# Reading a nanobody interface on an MmcQ/YjbR protein

A histidine sits on a helix of our target, with small alanines to one side and positively charged arginines to the other. The target is an MmcQ/YjbR family DNA-binding protein from Oxalobacteraceae, and the binder is a nanobody. All structures and binding effects here are computed, and none has been tested experimentally.

Target sequence: MDLERAKAVCRGFPGATEDIKWSNVLAFSVGGRLFALCGAEAHSTRGMSFKVDAERFLELTDRPGFRPAPYLARAGWVLVARPDALDDAEMAALLHRSYRLIVARLTKKLQLTLENP

Starting nanobody: EVQLVESGGGLVQAGGSLRLFCAASGFSVRLYLMAWLRQAPGKRREWVALILLQGTDVYAKSVKDRFTISRDNAKNTVSLQMNSLKPEDTAIYFCAKENYPMEKDGYSWGQGTQVTVSS

Co-folded model of the target and the binder:
């Protein structure tokens, strides 16, 4: 998936917000919690980091093009160095899963608000 | 209990069209990521199309501009319109629901429907 499209997917999730952190990182959040990180520039080579299910972490980090995310591996985050090397449907599913994992940690009230905007 | 029942598969000549249907029960298709996957003989199950919570649809490169996923929240159904079918589209097609974290891991899917494209 092209990086700009991956950003657009993240922007479209209910209640998603974005902010630039550390001068050059575009951070996507829901309910004040991060669900995806990438480079802020359109031609960035930083890749994309996101949370995965705990039971999939080892499987995913064993795949070519996936590795433990810097500073976030203990929280179950992976880095995809080249998002454009992944099929669009797979990349969208992974990003959506990260969003869902973070939403599941929010208060029940906020979860219901996100379901019924 | 969650159930997904696929239908609409069959035999079709190359260049033809089919429409697959997924009847969902035990949950609302509005609240979950819904997808179609397929598995050809001797191949791994692969993503075909998905529809996100906000209604955005995403396609595998191999089917883009030929296939269309749609969701009917009132009927609690998901469909896949398949146009310009090719022999390489021959597979069992599965409707899938993303499970909510804490409820169940991964995806739930039905028994599948066979699509066979002859040359």
């Amino acid at each position: 998936m092209d990086l700009e499209r991956a950003k657009a997917v993240c922007r479209g999730f209910p209640g998603a917000t974005e902010d630039i952190k550390w001068s050059n990182v575009l951070a996507f959040s829901v309910g004040g919690r991060l669900f995806a990180l990438c480079g802020a520039e359109a031609h960035s080579t930083r890749g994309m980091s996101f949370k995965v299910d705990a039971e999939r972490f080892l499987e995913l980090t064993d795949r070519p093009g996936f590795r433990p995310a810097p500073y976030l591996a203990r929280a179950g985050w992976v880095l995809v160095a080249r998002p454009d090397a992944l099929d669009d449907a797979e990349m969208a599913a992974l990003l959506h899963r990260s969003y869902r994992l973070i939403v599941a940690r929010l208060t029940k009230k906020l979860q219901l608000t996100l379901e019924n905007p | 209990e969650v159930q997904l029942v696929e239908s609409g598969g069959g035999l079709v000549q190359a260049g033809g069209s089919l429409r697959l249907f997924c009847a969902a029960s035990g949950f609302s298709v509005r609240l979950y990521l819904m997808a179609w996957l397929r598995q050809a003989p001797g191949k791994r199950r692969e993503w075909v199309a998905l529809i996100l919570l906000q209604g955005t649809d995403v396609y595998a490169k191999s089917v883009k501009d030929r296939f269309t996923i749609s969701r009917d929240n009132a009927k609690n159904t998901v469909s896949l319109q398949m146009n310009s079918l090719k022999p390489e589209d021959t597979a069992i097609y599965f409707c899938a629901k993303e499970n909510y974290p804490m409820e169940k891991d991964g995806y739930s899917w039905g028994q599948g429907t066979q699509v066979t494209v002859s040359s």

Numbering runs sequentially along each chain, without an antibody scheme. That histidine is target His96, initially met by binder Leu33, Leu52, Leu53 and Glu98 from the three binding loops, CDR1 to CDR3. Each variant is built on the best design so far, called the reference.

## 1. Asp57Glu and Tyr100Asp

Binder Asp57 in CDR2 grazes target Arg5. Tyr100 in CDR3 rests on target Arg100 and Ala104 and hydrogen-bonds to Gln111. Would Asp57Glu with Tyr100Asp make a stronger or a weaker candidate?

Result: Much stronger, by prediction, and both edits carry forward. Glu57 still only grazes the target, while Asp100 forms a salt bridge with target Arg100. That charge pairing plausibly explains the gain, though neither edit is tested alone.

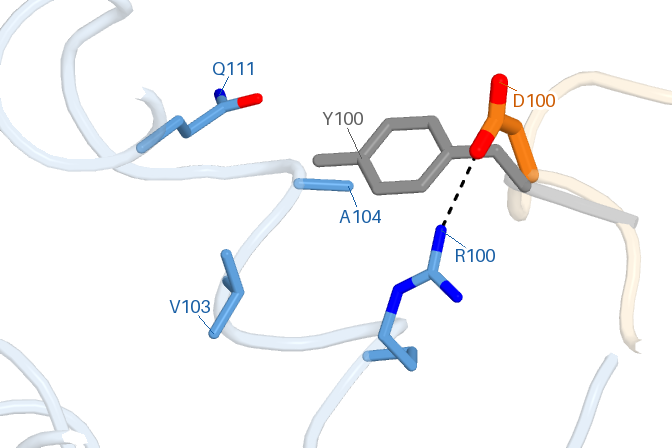
Tyr100Asp, with the old side chain gray, the new one orange, and target Arg100, Val103, Ala104 and Gln111 blue. In every panel, a dashed line is a polar contact in that particular model; only those that persist from model to model count as bonds in the text.

## 2. Leu31Asp

Binder Leu31 in CDR1 now just brushes target Glu115. Would the Leu31Asp variant bind better or worse than the reference?

Result: Neither; it is predicted to bind about the same, so the reference stays. Asp31 finds no lasting partner, and there was probably little contact to lose.

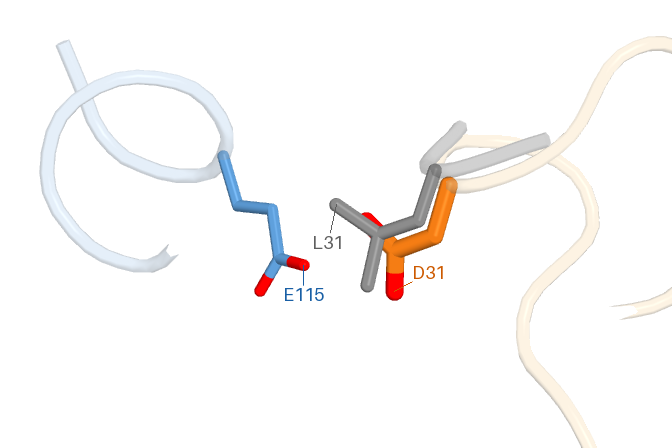
Leu31Asp beside target Glu115.

## 3. Gly106Ile

Binder Gly106 in CDR3 scarcely reaches target Arg97. Would Gly106Ile hurt how the nanobody sticks?

Result: No, it is predicted to help, and it joins the reference. Ile106 lies against target Asp53, Glu55, Arg56 and Arg97, although binder Glu98 loses its salt bridge to that last arginine. Even charged side chains have carbon-rich stems, which isoleucine likely covers.

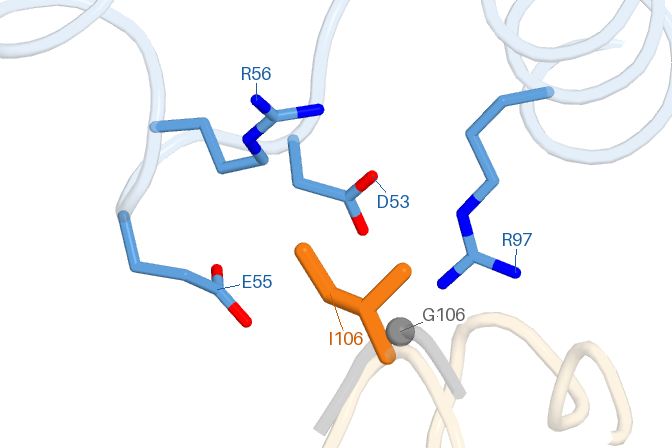
Gly106Ile with target Asp53, Glu55, Arg56 and Arg97.

## 4. Leu33Thr and Ile106Tyr

Binder Leu33 in CDR1 leans on target His96, and binder Ile106 covers the patch we just met. Would Leu33Thr with Ile106Tyr give a stronger or a weaker candidate?

Result: Far weaker, the prediction says. No reliable bound arrangement emerges, so we have no new contacts to read, and this pair cannot tell us which edit is responsible.

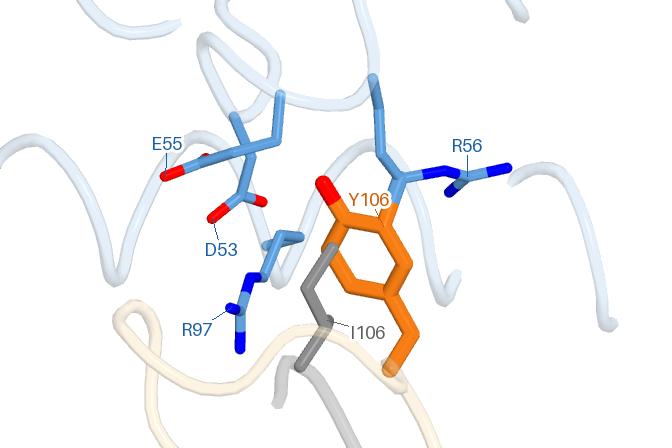
Ile106Tyr with target Asp53, Glu55, Arg56 and Arg97.

## 5. Ile106Asp

Binder Ile106 touches both acidic and basic target residues. Would Ile106Asp bind better or worse?

Result: Far worse in the prediction, with no dependable placement on the target. Aspartate probably gives up nonpolar contact while bringing a negative charge near target Asp53 and Glu55.

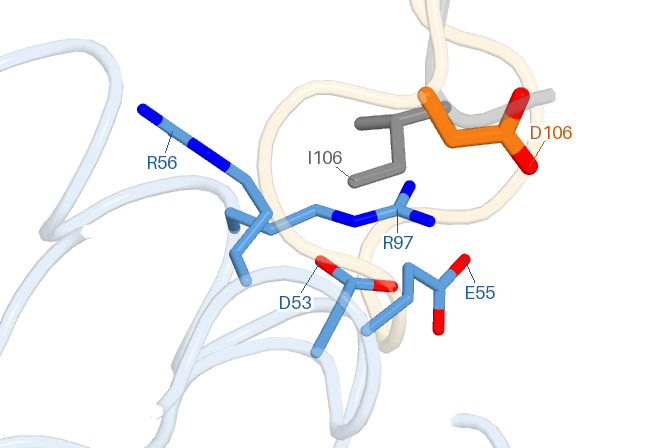
Ile106Asp laid onto the reference pose, with target Asp53, Glu55, Arg56 and Arg97.

## 6. Asp100Gly and Ile106Leu

Binder Asp100 pairs with target Arg100, while binder Ile106 spans its charged patch. Would Asp100Gly with Ile106Leu hurt binding?

Result: Yes, it is predicted to hurt badly. Gly100 cannot form the salt bridge, and Leu106 keeps only target Arg56 as a partner. Either loss could matter.

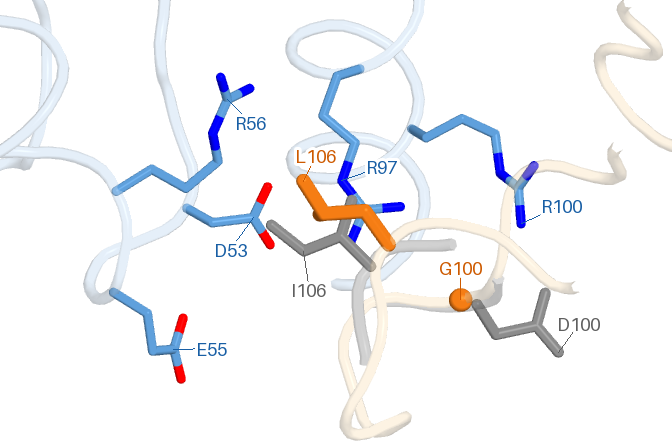
Ile106Leu and Asp100Gly with target Asp53, Glu55, Arg56, Arg97 and Arg100.

## 7. Leu33Phe and Glu98Gln

Binder Leu33 touches target His96. Glu98 in CDR3 hydrogen-bonds to that histidine, rests on target Arg97 and forms a salt bridge with Arg100. Would Leu33Phe with Glu98Gln strengthen or weaken the candidate?

Result: Weaken it greatly, as modeled. Phe33 reaches target Ala93 as well as His96. Gln98 hydrogen-bonds to target Arg100, but the salt bridge and the bond to His96 are gone. Lost charge, added bulk or both may be responsible.

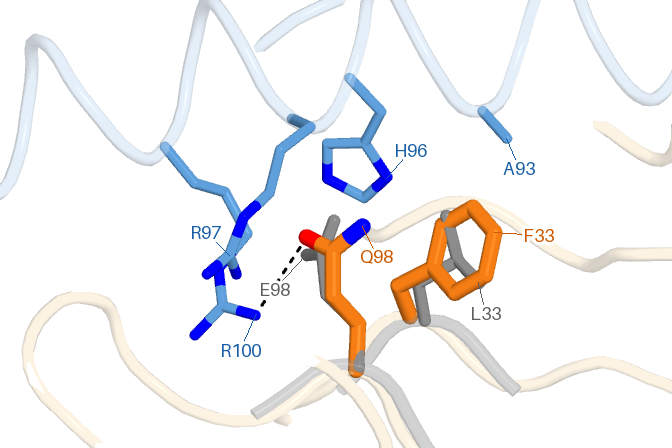
Glu98Gln and Leu33Phe with target Ala93, His96, Arg97 and Arg100.

## 8. Asp100Asn and Pro101Asn

In CDR3, Asp100 makes its salt bridge and Pro101 nestles against target Arg100, Leu101 and Ala104. Would Asp100Asn with Pro101Asn bind better or worse?

Result: Far worse than the reference, by prediction. Asn100 has no stable contact, Asn101 meets target Arg97, and the nanobody shifts, losing some contacts around target Ala89 and Ala93. Removing a charge and a rigid proline together may unsettle the loop.

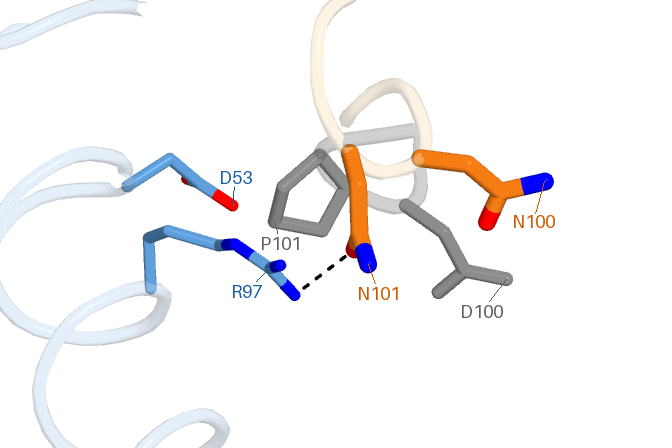
Pro101Asn and Asp100Asn, with the old binder laid onto the new pose, near target Asp53 and Arg97.

## 9. Gln54Gly

Binder Gln54 in CDR2 hydrogen-bonds to the backbone of target Gly12. Would Gln54Gly hurt the nanobody's hold?

Result: No, it is expected to help, and it carries forward. Gly54 only skims target Gly12 and Pro14, but binder Leu53 gains a backbone hydrogen bond to target His96. Binder Arg30 and Leu31 also engage target Glu115, while some packing elsewhere is lost. Glycine's flexibility may let the loops settle more favorably.

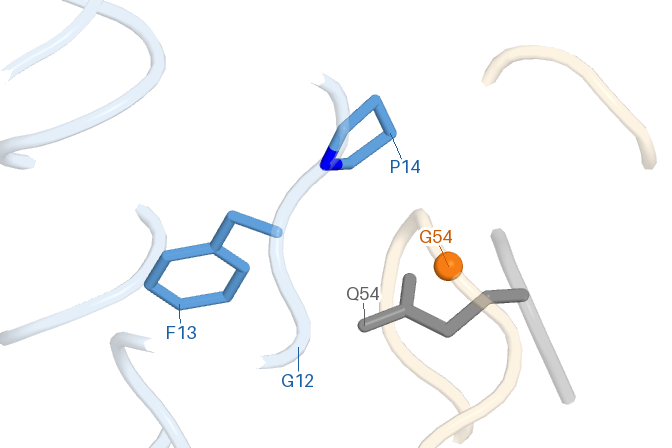
Gln54Gly with target Gly12, Phe13 and Pro14.

## 10. Pro101Trp

Binder Pro101 now sits against target Leu101 and Ala104. Would Pro101Trp make a stronger or a weaker candidate?

Result: A much weaker one, as computed. Trp101 retains only target Ala104, and binder Leu53 loses its bond to target His96. The large ring probably fits poorly where compact proline shapes the loop.

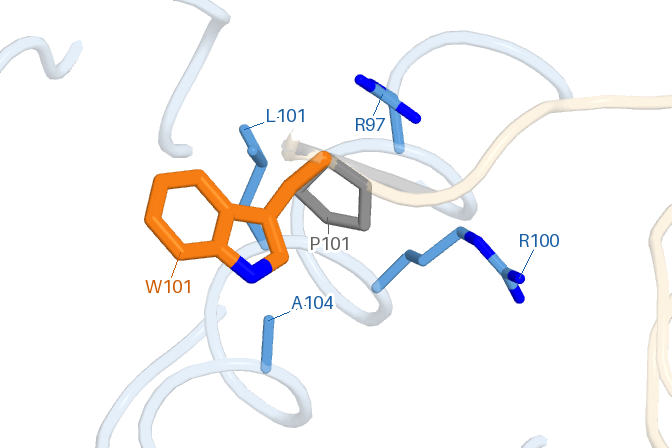
Pro101Trp with target Arg97, Arg100, Leu101 and Ala104.

## 11. Leu31Pro

In the current reference, binder Leu31 lies against target Glu115. Would Leu31Pro bind better or worse?

Result: Worse, the model suggests. Pro31 loses that contact, and binder Arg30 loses its hydrogen bond to the backbone of target Glu115. Proline may distort CDR1, which has more to lose here than when aspartate was tried.

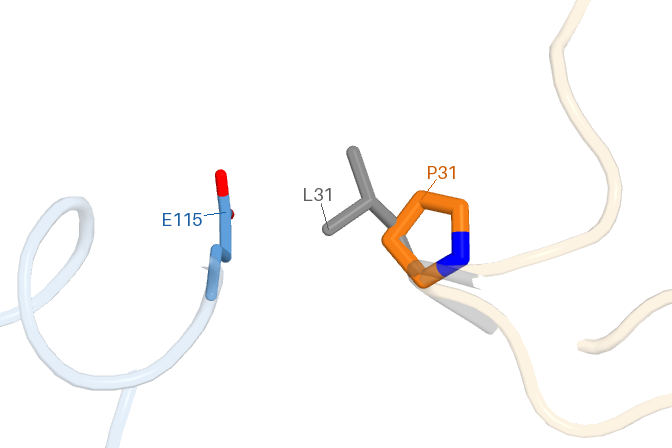
Leu31Pro beside target Glu115.

## 12. Tyr32His

Binder Tyr32 in CDR1 makes glancing contact with target Arg100. Would Tyr32His hurt binding?

Result: No, no real effect is predicted, and the reference stays. His32 has no consistent partner, so neither ring seems to contribute much.

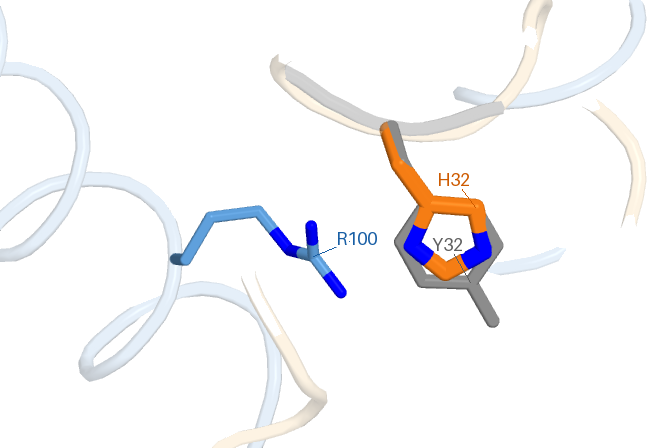
Tyr32His beside target Arg100.

## 13. Leu52Trp and Pro101Asp

Binder Leu52 in CDR2 contacts target Phe13 and His96, while binder Pro101 meets target Leu101 and Ala104. Would Leu52Trp with Pro101Asp be a stronger or a weaker candidate?

Result: Far weaker in the model, which cannot place the nanobody with confidence. Crowding at position 52 and a charge facing nonpolar surface at 101 are both possible causes.

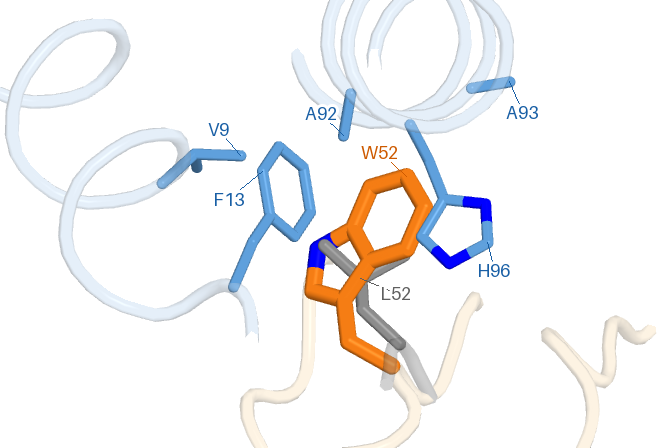
Leu52Trp laid onto the reference pose, with target Val9, Phe13, Ala92, Ala93 and His96.

## 14. Leu31His and Leu53Asp

Binder Leu31 touches target Glu115. Leu53 in CDR2 rests on target Pro14 and His96, with a backbone hydrogen bond to the latter. Would Leu31His with Leu53Asp bind better or worse?

Result: Predicted binding is worse. His31 hardly reaches target Glu115 and Asn116, and Asp53 only grazes target His96. Lost leucine packing at either position could explain it.

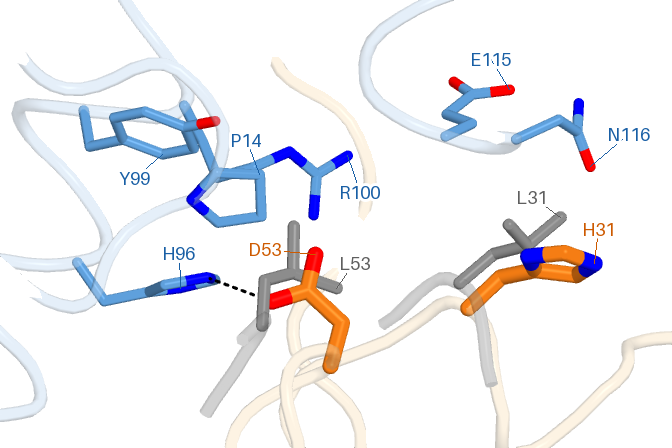
Leu53Asp and Leu31His with target residues including Pro14, His96, Glu115 and Asn116.

## 15. Leu33Thr

We return to binder Leu33, lying against target His96. Would Leu33Thr alone hurt how the nanobody sticks?

Result: Yes, a large loss is predicted. Thr33 still touches the histidine and even hydrogen-bonds to it, but binder Leu53 loses its own bond there, and binder Glu98 loses its salt bridge to target Arg100. Leucine's nonpolar bulk may keep these neighbors aligned. This edit could also suffice to explain variant 4.

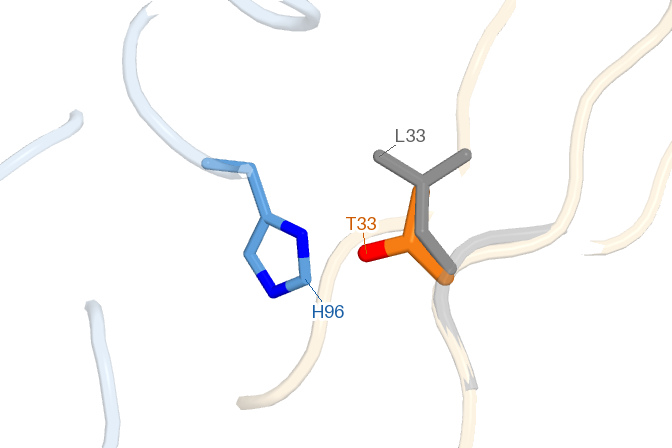
Leu33Thr beside target His96.

## 16. Leu33Asn

Asparagine is close in size to the binder leucine that covers target His96, but polar. Would Leu33Asn be a stronger or a weaker candidate?

Result: Far weaker, by prediction, and no trustworthy pose emerges. Together with threonine, this suggests that the position needs a nonpolar side chain.

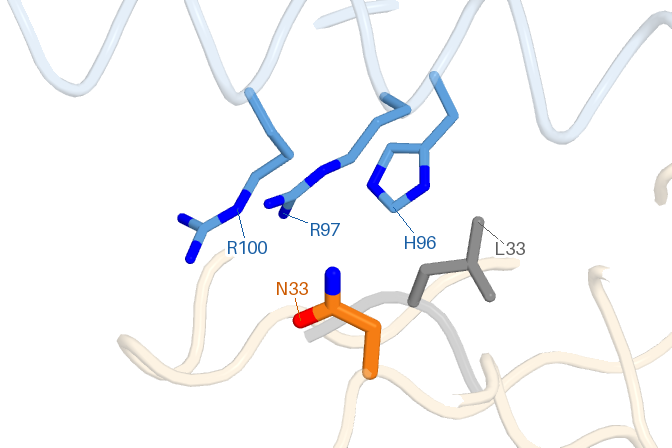
Leu33Asn with target His96, Arg97 and Arg100.

## What this target wants

The best design is variant 9, which carries Gln54Gly, Asp57Glu, Tyr100Asp and Gly106Ile. It is predicted to bind far better than the start, with a confidently modeled interface.

Final nanobody: EVQLVESGGGLVQAGGSLRLFCAASGFSVRLYLMAWLRQAPGKRREWVALILLGGTEVYAKSVKDRFTISRDNAKNTVSLQMNSLKPEDTAIYFCAKENDPMEKDIYSWGQGTQVTVSS

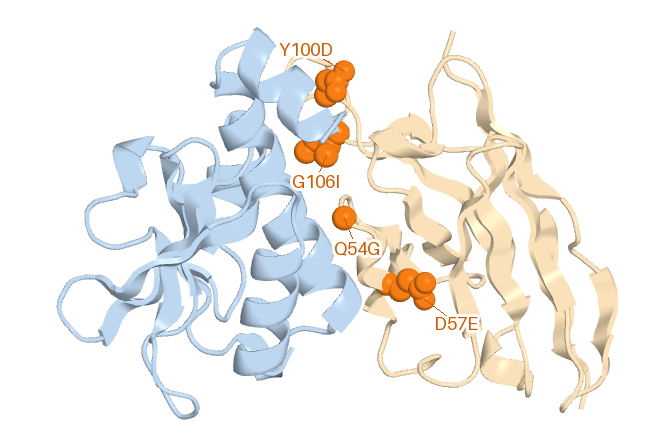
The final complex, with the target pale blue, the binder pale orange, and side chains that differ from the start as orange spheres.

Around target His96, the predictions favor leucines at binder positions 33, 52 and 53, with the clearest evidence at 33, and a glycine nearby at 54. Facing target Arg100, they favor acidic side chains at binder positions 98 and 100, although neither was edited alone.

They also favor compact proline at binder position 101, against target Leu101 and Ala104, and isoleucine at 106, against target Asp53, Arg56 and Arg97. Binder Trp47, Leu50 and Val58 cover the target's alanine-rich stretch, but no variant tests them.

The predictions argue against threonine or asparagine at binder position 33, proline at 31, tryptophan at 101 and aspartate at 106. They also caution against judging an edit by its own hydrogen bonds, since what happens to its neighbors may matter more.